# Designing a minibinder against a HicB family protein from Finegoldia magna

Target sequence: MKNDILYPVVMSKEDGRYFAQCYDYEEIYAEGDTIEEALKNIKEVFGLIFYDFEEDEYKKASNIEDIMKELKEGEFVVYVNVWLPYEFSKVKVVNTKKTLTIPNHLNMLGQYKNINFSKILTEALEKELNVK

Starting binder sequence: DEFERLLDELTGLRPERQMEIIDALGLPERRRAMLILALYLQANRAGRRAIRDFLDRSRERRQRAARRARRQ

The predicted pose of the binder on its target:
Amino acid sequence: MKNDILYPVVMSKEDGRYFAQCYDYEEIYAEGDTIEEALKNIKEVFGLIFYDFEEDEYKKASNIEDIMKELKEGEFVVYVNVWLPYEFSKVKVVNTKKTLTIPNHLNMLGQYKNINFSKILTEALEKELNVK
Amino acid sequence: DEFERLLDELTGLRPERQMEIIDALGLPERRRAMLILALYLQANRAGRRAIRDFLDRSRERRQRAARRARRQ
């Protein structure tokens, strides 16, 4: 899984505000009073949208030549680098249910010792994925 | 206001129907994008997939139309 993504964002200015929309994902949209604010906001939207993506759901970013053919008057393109761990850290943690099969002797011993299976699994996953 | 009312009316519909209505309304791109994002964030995983699939098909249709216009 990549920690960084790079996608083209089409920007424009109207009535003193900046609008930003990812070329490859129409649903990734943000705005702001400055370019800096709009970019900060759209990075957060990338996090909100990609938080629950499977690896096969990430589209390949379009190249600049194809995008330039479709640009309207007053639009410009910025390739936005998003550090996903940072943006994901802003998303509320939503626990999910996973149905798993484990060896019976581990299940019985774990029940006998009254361990917290969910906590142990979460900690092991965090270590394996090198996340907090 | 009209955005919030439209969002409320659309929220009760299936995602594919939501997207069909949005396309039919002919909204300014800014308003369209805001509405799509709001609906996307409210949707469950299946609804999000449906919205993405609709958007992908719409984008492909627009790209094919653009190629035909250039050949004319």

All structures and changes in binding described here are computed predictions, not measurements.

## 1. M34L/L37V

On computed evidence, M34L/L37V seems to hurt binding relative to the starting design, which remains the reference. In the binder's third helix, L34 packs against target Y29 as methionine did, but the shorter V37 trades target V45 for E27. Losing that hydrophobic partner may be the cost.

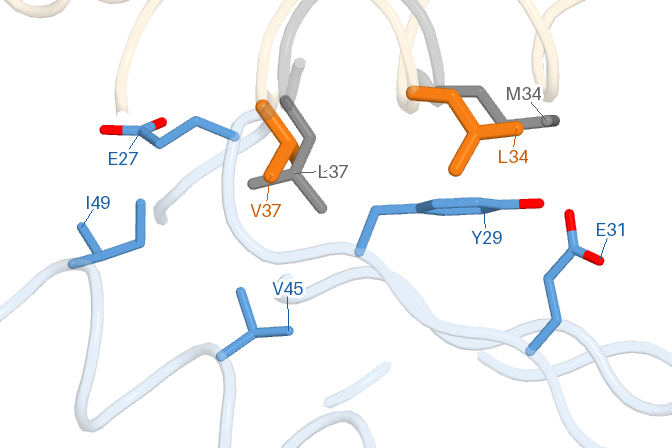
L37V and M34L near target Y29 and V45, with old side chains gray, new ones orange and target residues blue. In every panel, a dashed line is a polar contact in that particular model; the description keeps to bonds found in a majority of the models.

## 2. R49Y/L55R

The binder bearing R49Y/L55R is predicted to fall far below the reference, and no reliable pose emerges. Both positions lie in the fourth helix, where R49 pairs with target E57 and L55 rests against target E26 and E27. Tyrosine cannot preserve the salt bridge, and arginine's charge apparently fails to compensate.

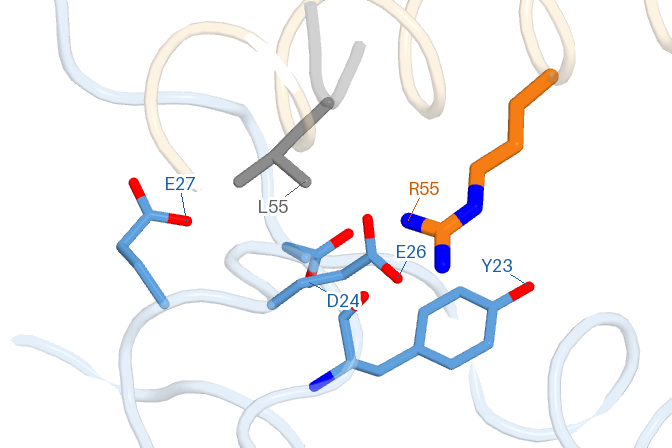
L55R, overlaid on the reference pose, near target E26 and E27.

## 3. R52H/L55G

Once R52H/L55G is introduced, the predicted interaction weakens sharply and the binder's placement becomes uncertain. The original R52 both packs on target F53 and pairs with E57. Histidine is shorter and mostly neutral, while glycine removes the L55 side chain and may destabilize the helix.

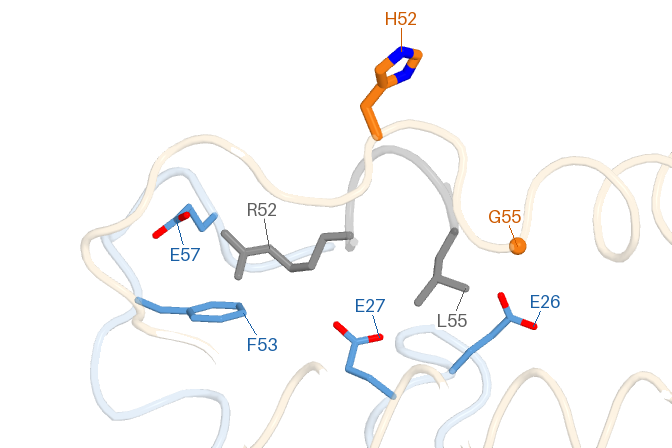
R52H and L55G, overlaid on the reference pose, near target E26, E27, F53 and E57.

## 4. A33F/L37A

The A33F/L37A variant is expected to be a far worse binder than the reference, with no dependable docking arrangement. Binder A33 lies against target Y29, where phenylalanine may be too bulky. One helical turn away, alanine probably cannot reach target V45 as L37 does.

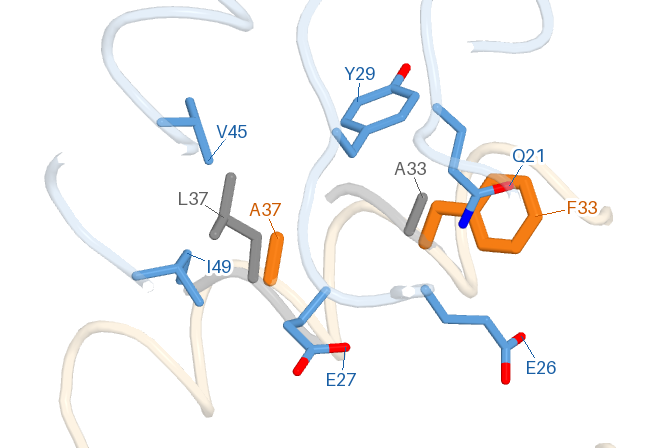
A33F and L37A near target Y29 and V45.

## 5. R30V/R32N

Our model suggests that R30V/R32N severely hinders recognition, leaving the pose unresolved. In the third helix, R30 packs against target F19 and R32 forms a salt bridge with target E26. The replacements sacrifice both reach and positive charge, plausibly important against this acidic surface.

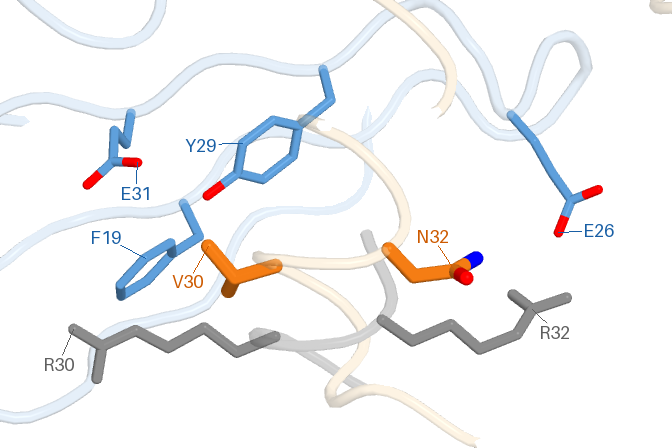
R30V and R32N near target F19 and E26.

## 6. E29Q/R59K

In the calculations, E29Q/R59K seems to help binding. Binder E29 only grazes target Q21, whereas Q29 hydrogen-bonds to it and removes a negative charge. Binder K59 gives up arginine's salt bridge with target D24, but keeps the packing on Y23 and bonds to its backbone. Binder Q63 also gains a hydrogen bond to Y23.

These polar contacts may explain the gain, though neither mutation is tested alone. Both are carried into the new reference.

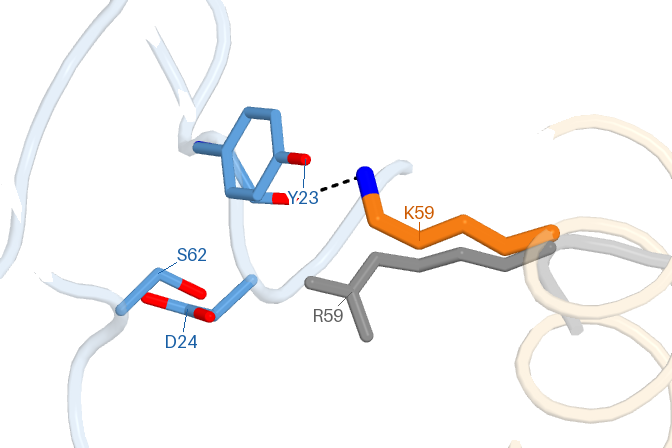
R59K near target Y23 and D24.

## 7. R32H/L55R

The binder bearing R32H/L55R is predicted to underperform the new reference badly, without a credible pose. Histidine is a poor substitute for R32 in the salt bridge with target E26. Arginine at binder position 55 again offers no rescue, despite the neighboring target glutamates.

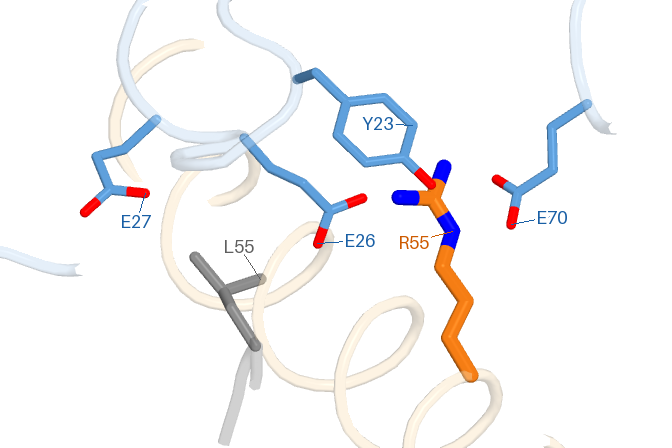
L55R, overlaid on the reference pose, near target E26 and E27.

## 8. L37F/Y40R

With L37F/Y40R in place, the computed interaction becomes much weaker and no convincing complex forms. In the reference, L37 contacts target Y29 and V45, and Y40 lies against target E27 and I49. Arginine could complement E27, but may cover the nonpolar I49 less well than an aromatic ring.

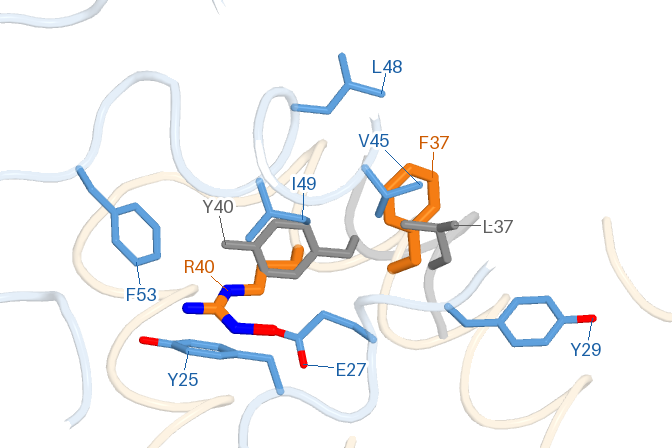
L37F and Y40R near target E27, Y29, V45 and I49.

## 9. R49H/R52Y

For this target, R49H/R52Y is modelled as a far poorer binder than the reference. Binder H49 hydrogen-bonds to target E57, while Y52 packs against target Y25, E27, F53 and K59 and hydrogen-bonds to E27.

However, neither retains arginine's salt bridge to E57. Binder R30 also loses its pairing with target E31, and Y40 and L55 leave E27. The new contacts apparently cannot repay these losses.

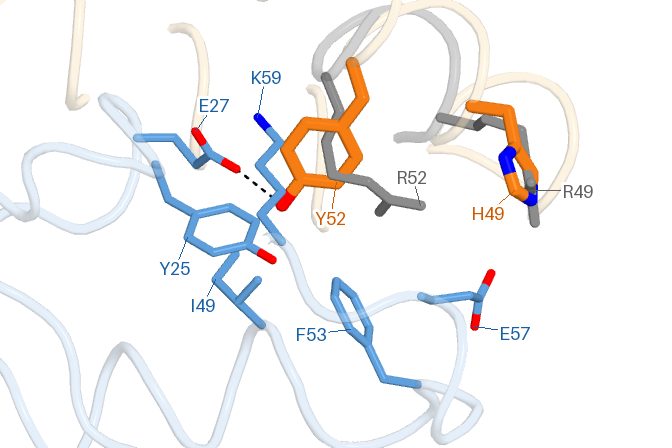
R52Y and R49H near target E27, F53 and E57.

## 10. R52E/R62H

The model suggests that R52E/R62H greatly impairs recognition, and it cannot place the binder with confidence. These fourth-helix arginines pair with target E57 and E26, respectively. Glutamate at position 52 probably turns attraction into repulsion, while histidine at 62 offers little charge.

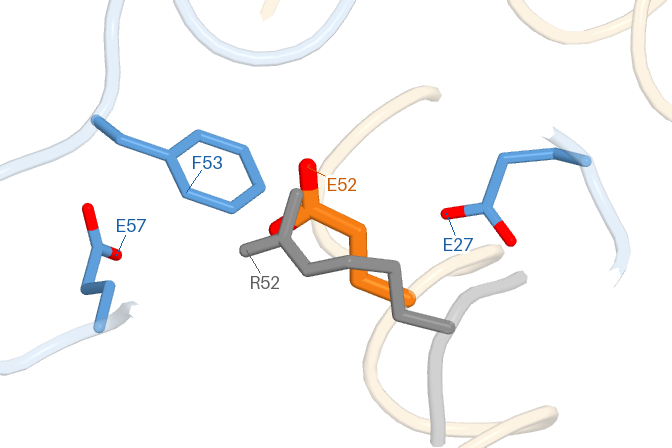
R52E near target F53 and E57.

## 11. L37F/R62D

Computationally, L37F/R62D appears to hurt binding. Binder F37 keeps target V45 and exchanges Y29 for I49, while D62 loses the salt bridge to target E26 and finds no stable partner. Phenylalanine can thus be accommodated, hinting that Y40R contributes to the larger setback in candidate 8.

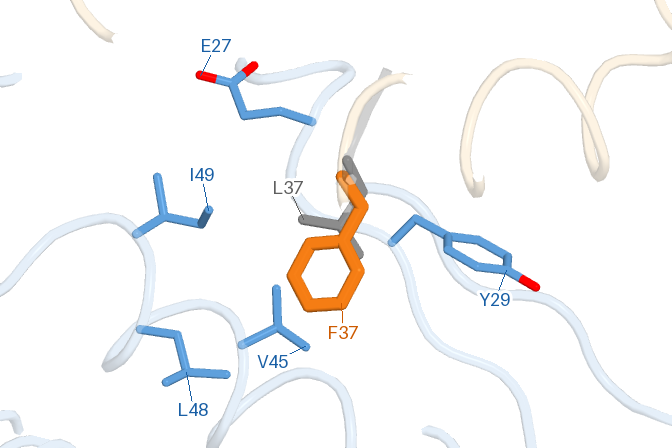
L37F near target Y29, V45 and I49.

## 12. L41A/R52L

The binder bearing L41A/R52L is expected to perform far below the reference. Binder A41 packs on target L48, which leucine only brushed, and L52 keeps target F53 but cannot pair with E57. The binder shifts: Y40 gains a hydrogen bond to the target's I49 backbone, but I36 and Y40 leave E27, and R30 parts from E31. Hydrophobic contact alone seems insufficient at position 52.

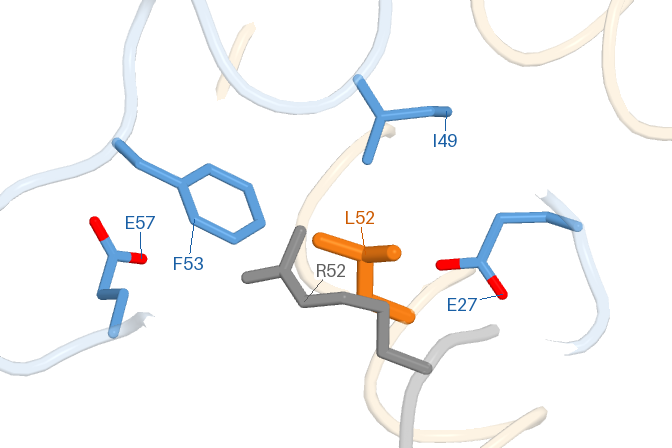
R52L near target F53 and E57.

## 13. A33Y/D56E

Once A33Y/D56E is introduced, the modelled interaction weakens. Binder E56 preserves aspartate's salt bridge with target K59. Y33 keeps target Y29, extends to Q21 and hydrogen-bonds to E26, but binder Q29, R32 and I36 lose their contacts with Q21, E26 and E27, respectively. The large ring probably displaces useful neighbors.

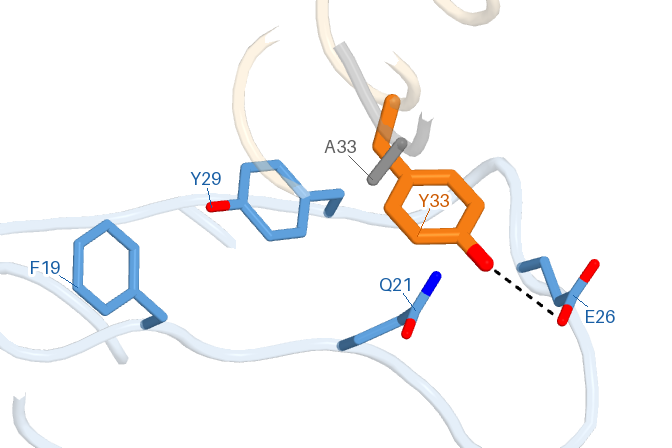
A33Y near target Q21, E26 and Y29.

## 14. L37I/R70L

The L37I/R70L variant is predicted to bind far less well than the reference. Binder I37 loses target V45 and only skims E27 and Y29, while M34 and Y40 lose packing on Y29 and E27, respectively. Near the C-terminus, leucine removes R70's marginal contact with target K69. As with valine, branching close to the backbone may suit position 37 poorly.

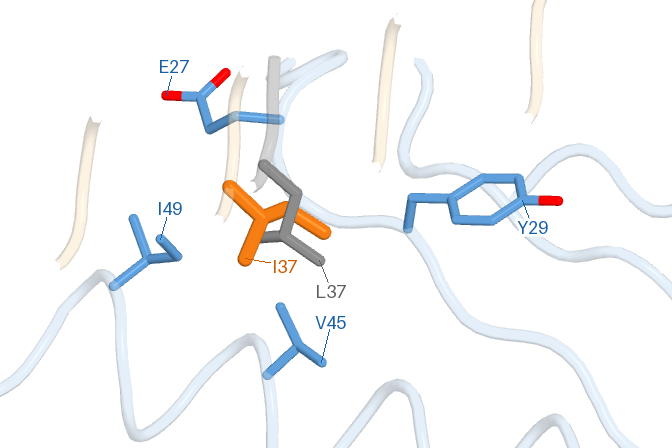
L37I near target E27, Y29 and V45.

## 15. R52I/L55N

Our model suggests that R52I/L55N hinders recognition. Binder I52 packs on target Y25 and F53 but forfeits the E57 salt bridge. N55 replaces leucine's packing with a hydrogen bond to target E27, and Y40 trades E27 for a bond to the target's I49 backbone. These hydrogen bonds seemingly fall short of replacing the lost charge pairing and packing.

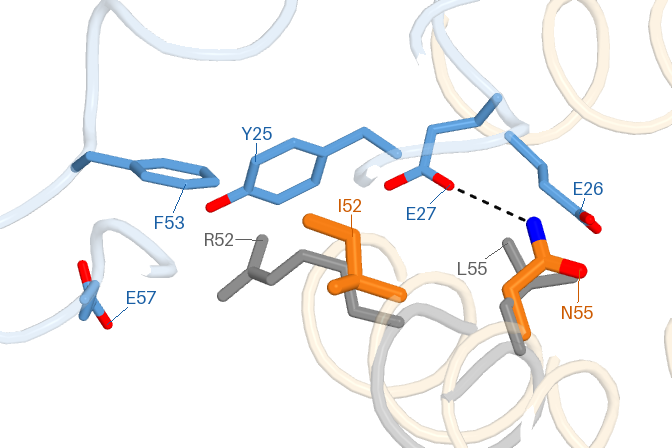
R52I and L55N near target E27, F53 and E57.

## 16. R32K/L55E

By prediction, R32K/L55E seems to damage binding severely, and no trustworthy pose results. Lysine retains the charge with which binder R32 engages target E26. The likelier problem is E55, which would put a negative charge beside target E26 and E27.

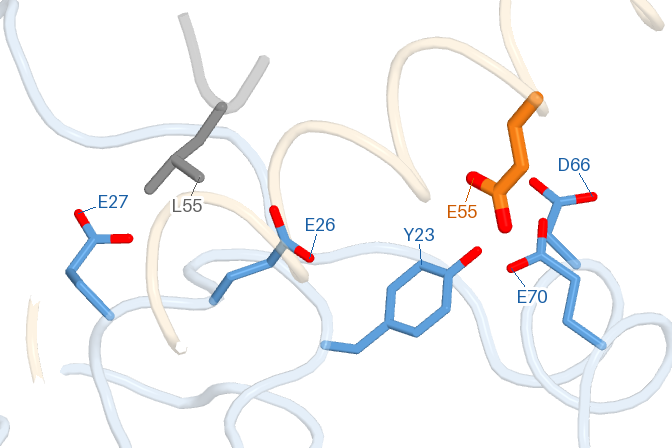
L55E, overlaid on the reference pose, near target E26 and E27.

## 17. R30L/Y40D

The binder bearing R30L/Y40D is computed to trail the reference by a wide margin, with its position undetermined. Leucine might imitate R30's packing on target F19 and Y29, but not its salt bridge with E31. Aspartate removes the ring covering target I49 and may repel E27.

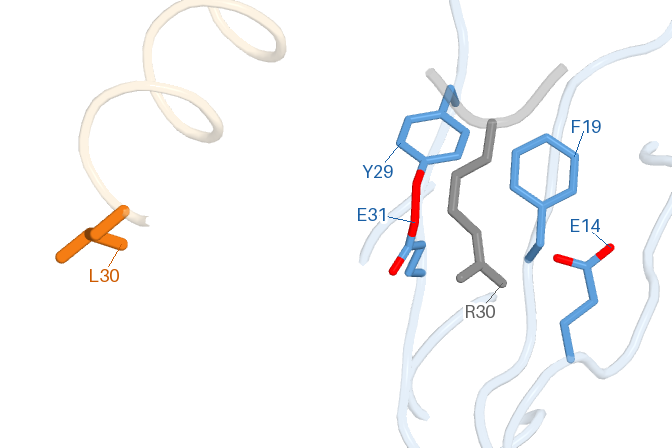
R30L, overlaid on the reference pose, near target F19, Y29 and E31.

## 18. E16L/L37Q

Once E16L/L37Q is introduced, the predicted interaction strengthens greatly, and both mutations are kept. Binder Q37 exchanges leucine's packing on target Y29 and V45 for hydrogen bonds to the backbone of E27 and Y29, while L55 loses contact with E27. Glutamine's amide probably satisfies backbone groups that none of the nonpolar residues tried here can.

Position 16, in the second helix, has no lasting target contact before or after. An indirect contribution from E16L, through charge or folding, remains possible.

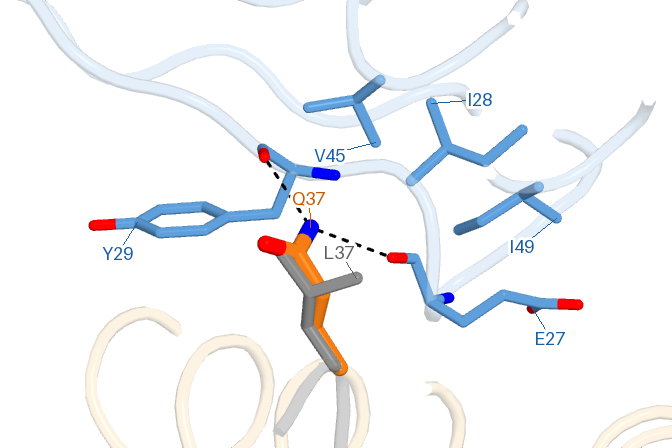
L37Q near target E27, Y29 and V45.

## What the predictions favor

Candidate 18 is the best design overall, carrying E16L/E29Q/L37Q/R59K. It has a confidently modelled interface and is predicted to bind far better than the starting design.

Final binder sequence: DEFERLLDELTGLRPLRQMEIIDALGLPQRRRAMLIQALYLQANRAGRRAIRDFLDRSKERRQRAARRARRQ

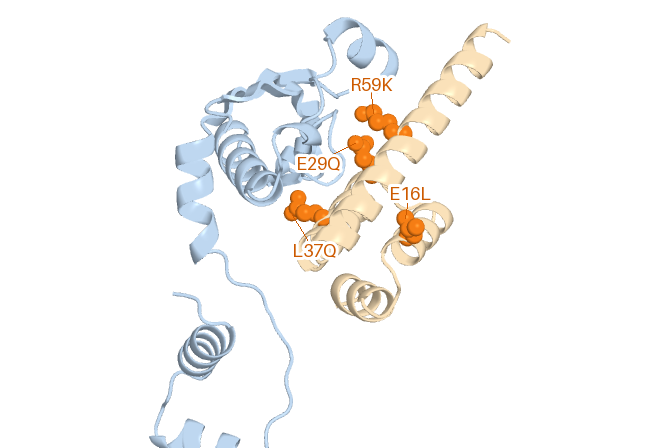
The final complex, with the target pale blue, the binder pale orange and side chains that differ from the start as orange spheres.

Along the binder's third helix, the predictions favor glutamine at 37 for the target backbone at E27 and Y29, and glutamine at 29 for target Q21. They also favor a small residue at 33 against target Y29, and tyrosine at 40 over target E27 and I49. On the fourth helix, leucine at 55 rests on target E26, and lysine at 59 engages target Y23.

Long, positive side chains complement the target's acidic surface: binder R30 pairs with E31, R32 and R62 with E26, and R49 and R52 with E57. Binder R45 and R48, never varied, engage the target's D52–E54 loop.

Because mutations come in pairs, individual preferences remain inferences. The predictions argue against removing the paired arginines, placing acids at binder positions 40, 52, 55 or 62, enlarging 33, or using valine or isoleucine at 37. Added contacts appear to be a poor bargain when they displace established salt bridges and packing.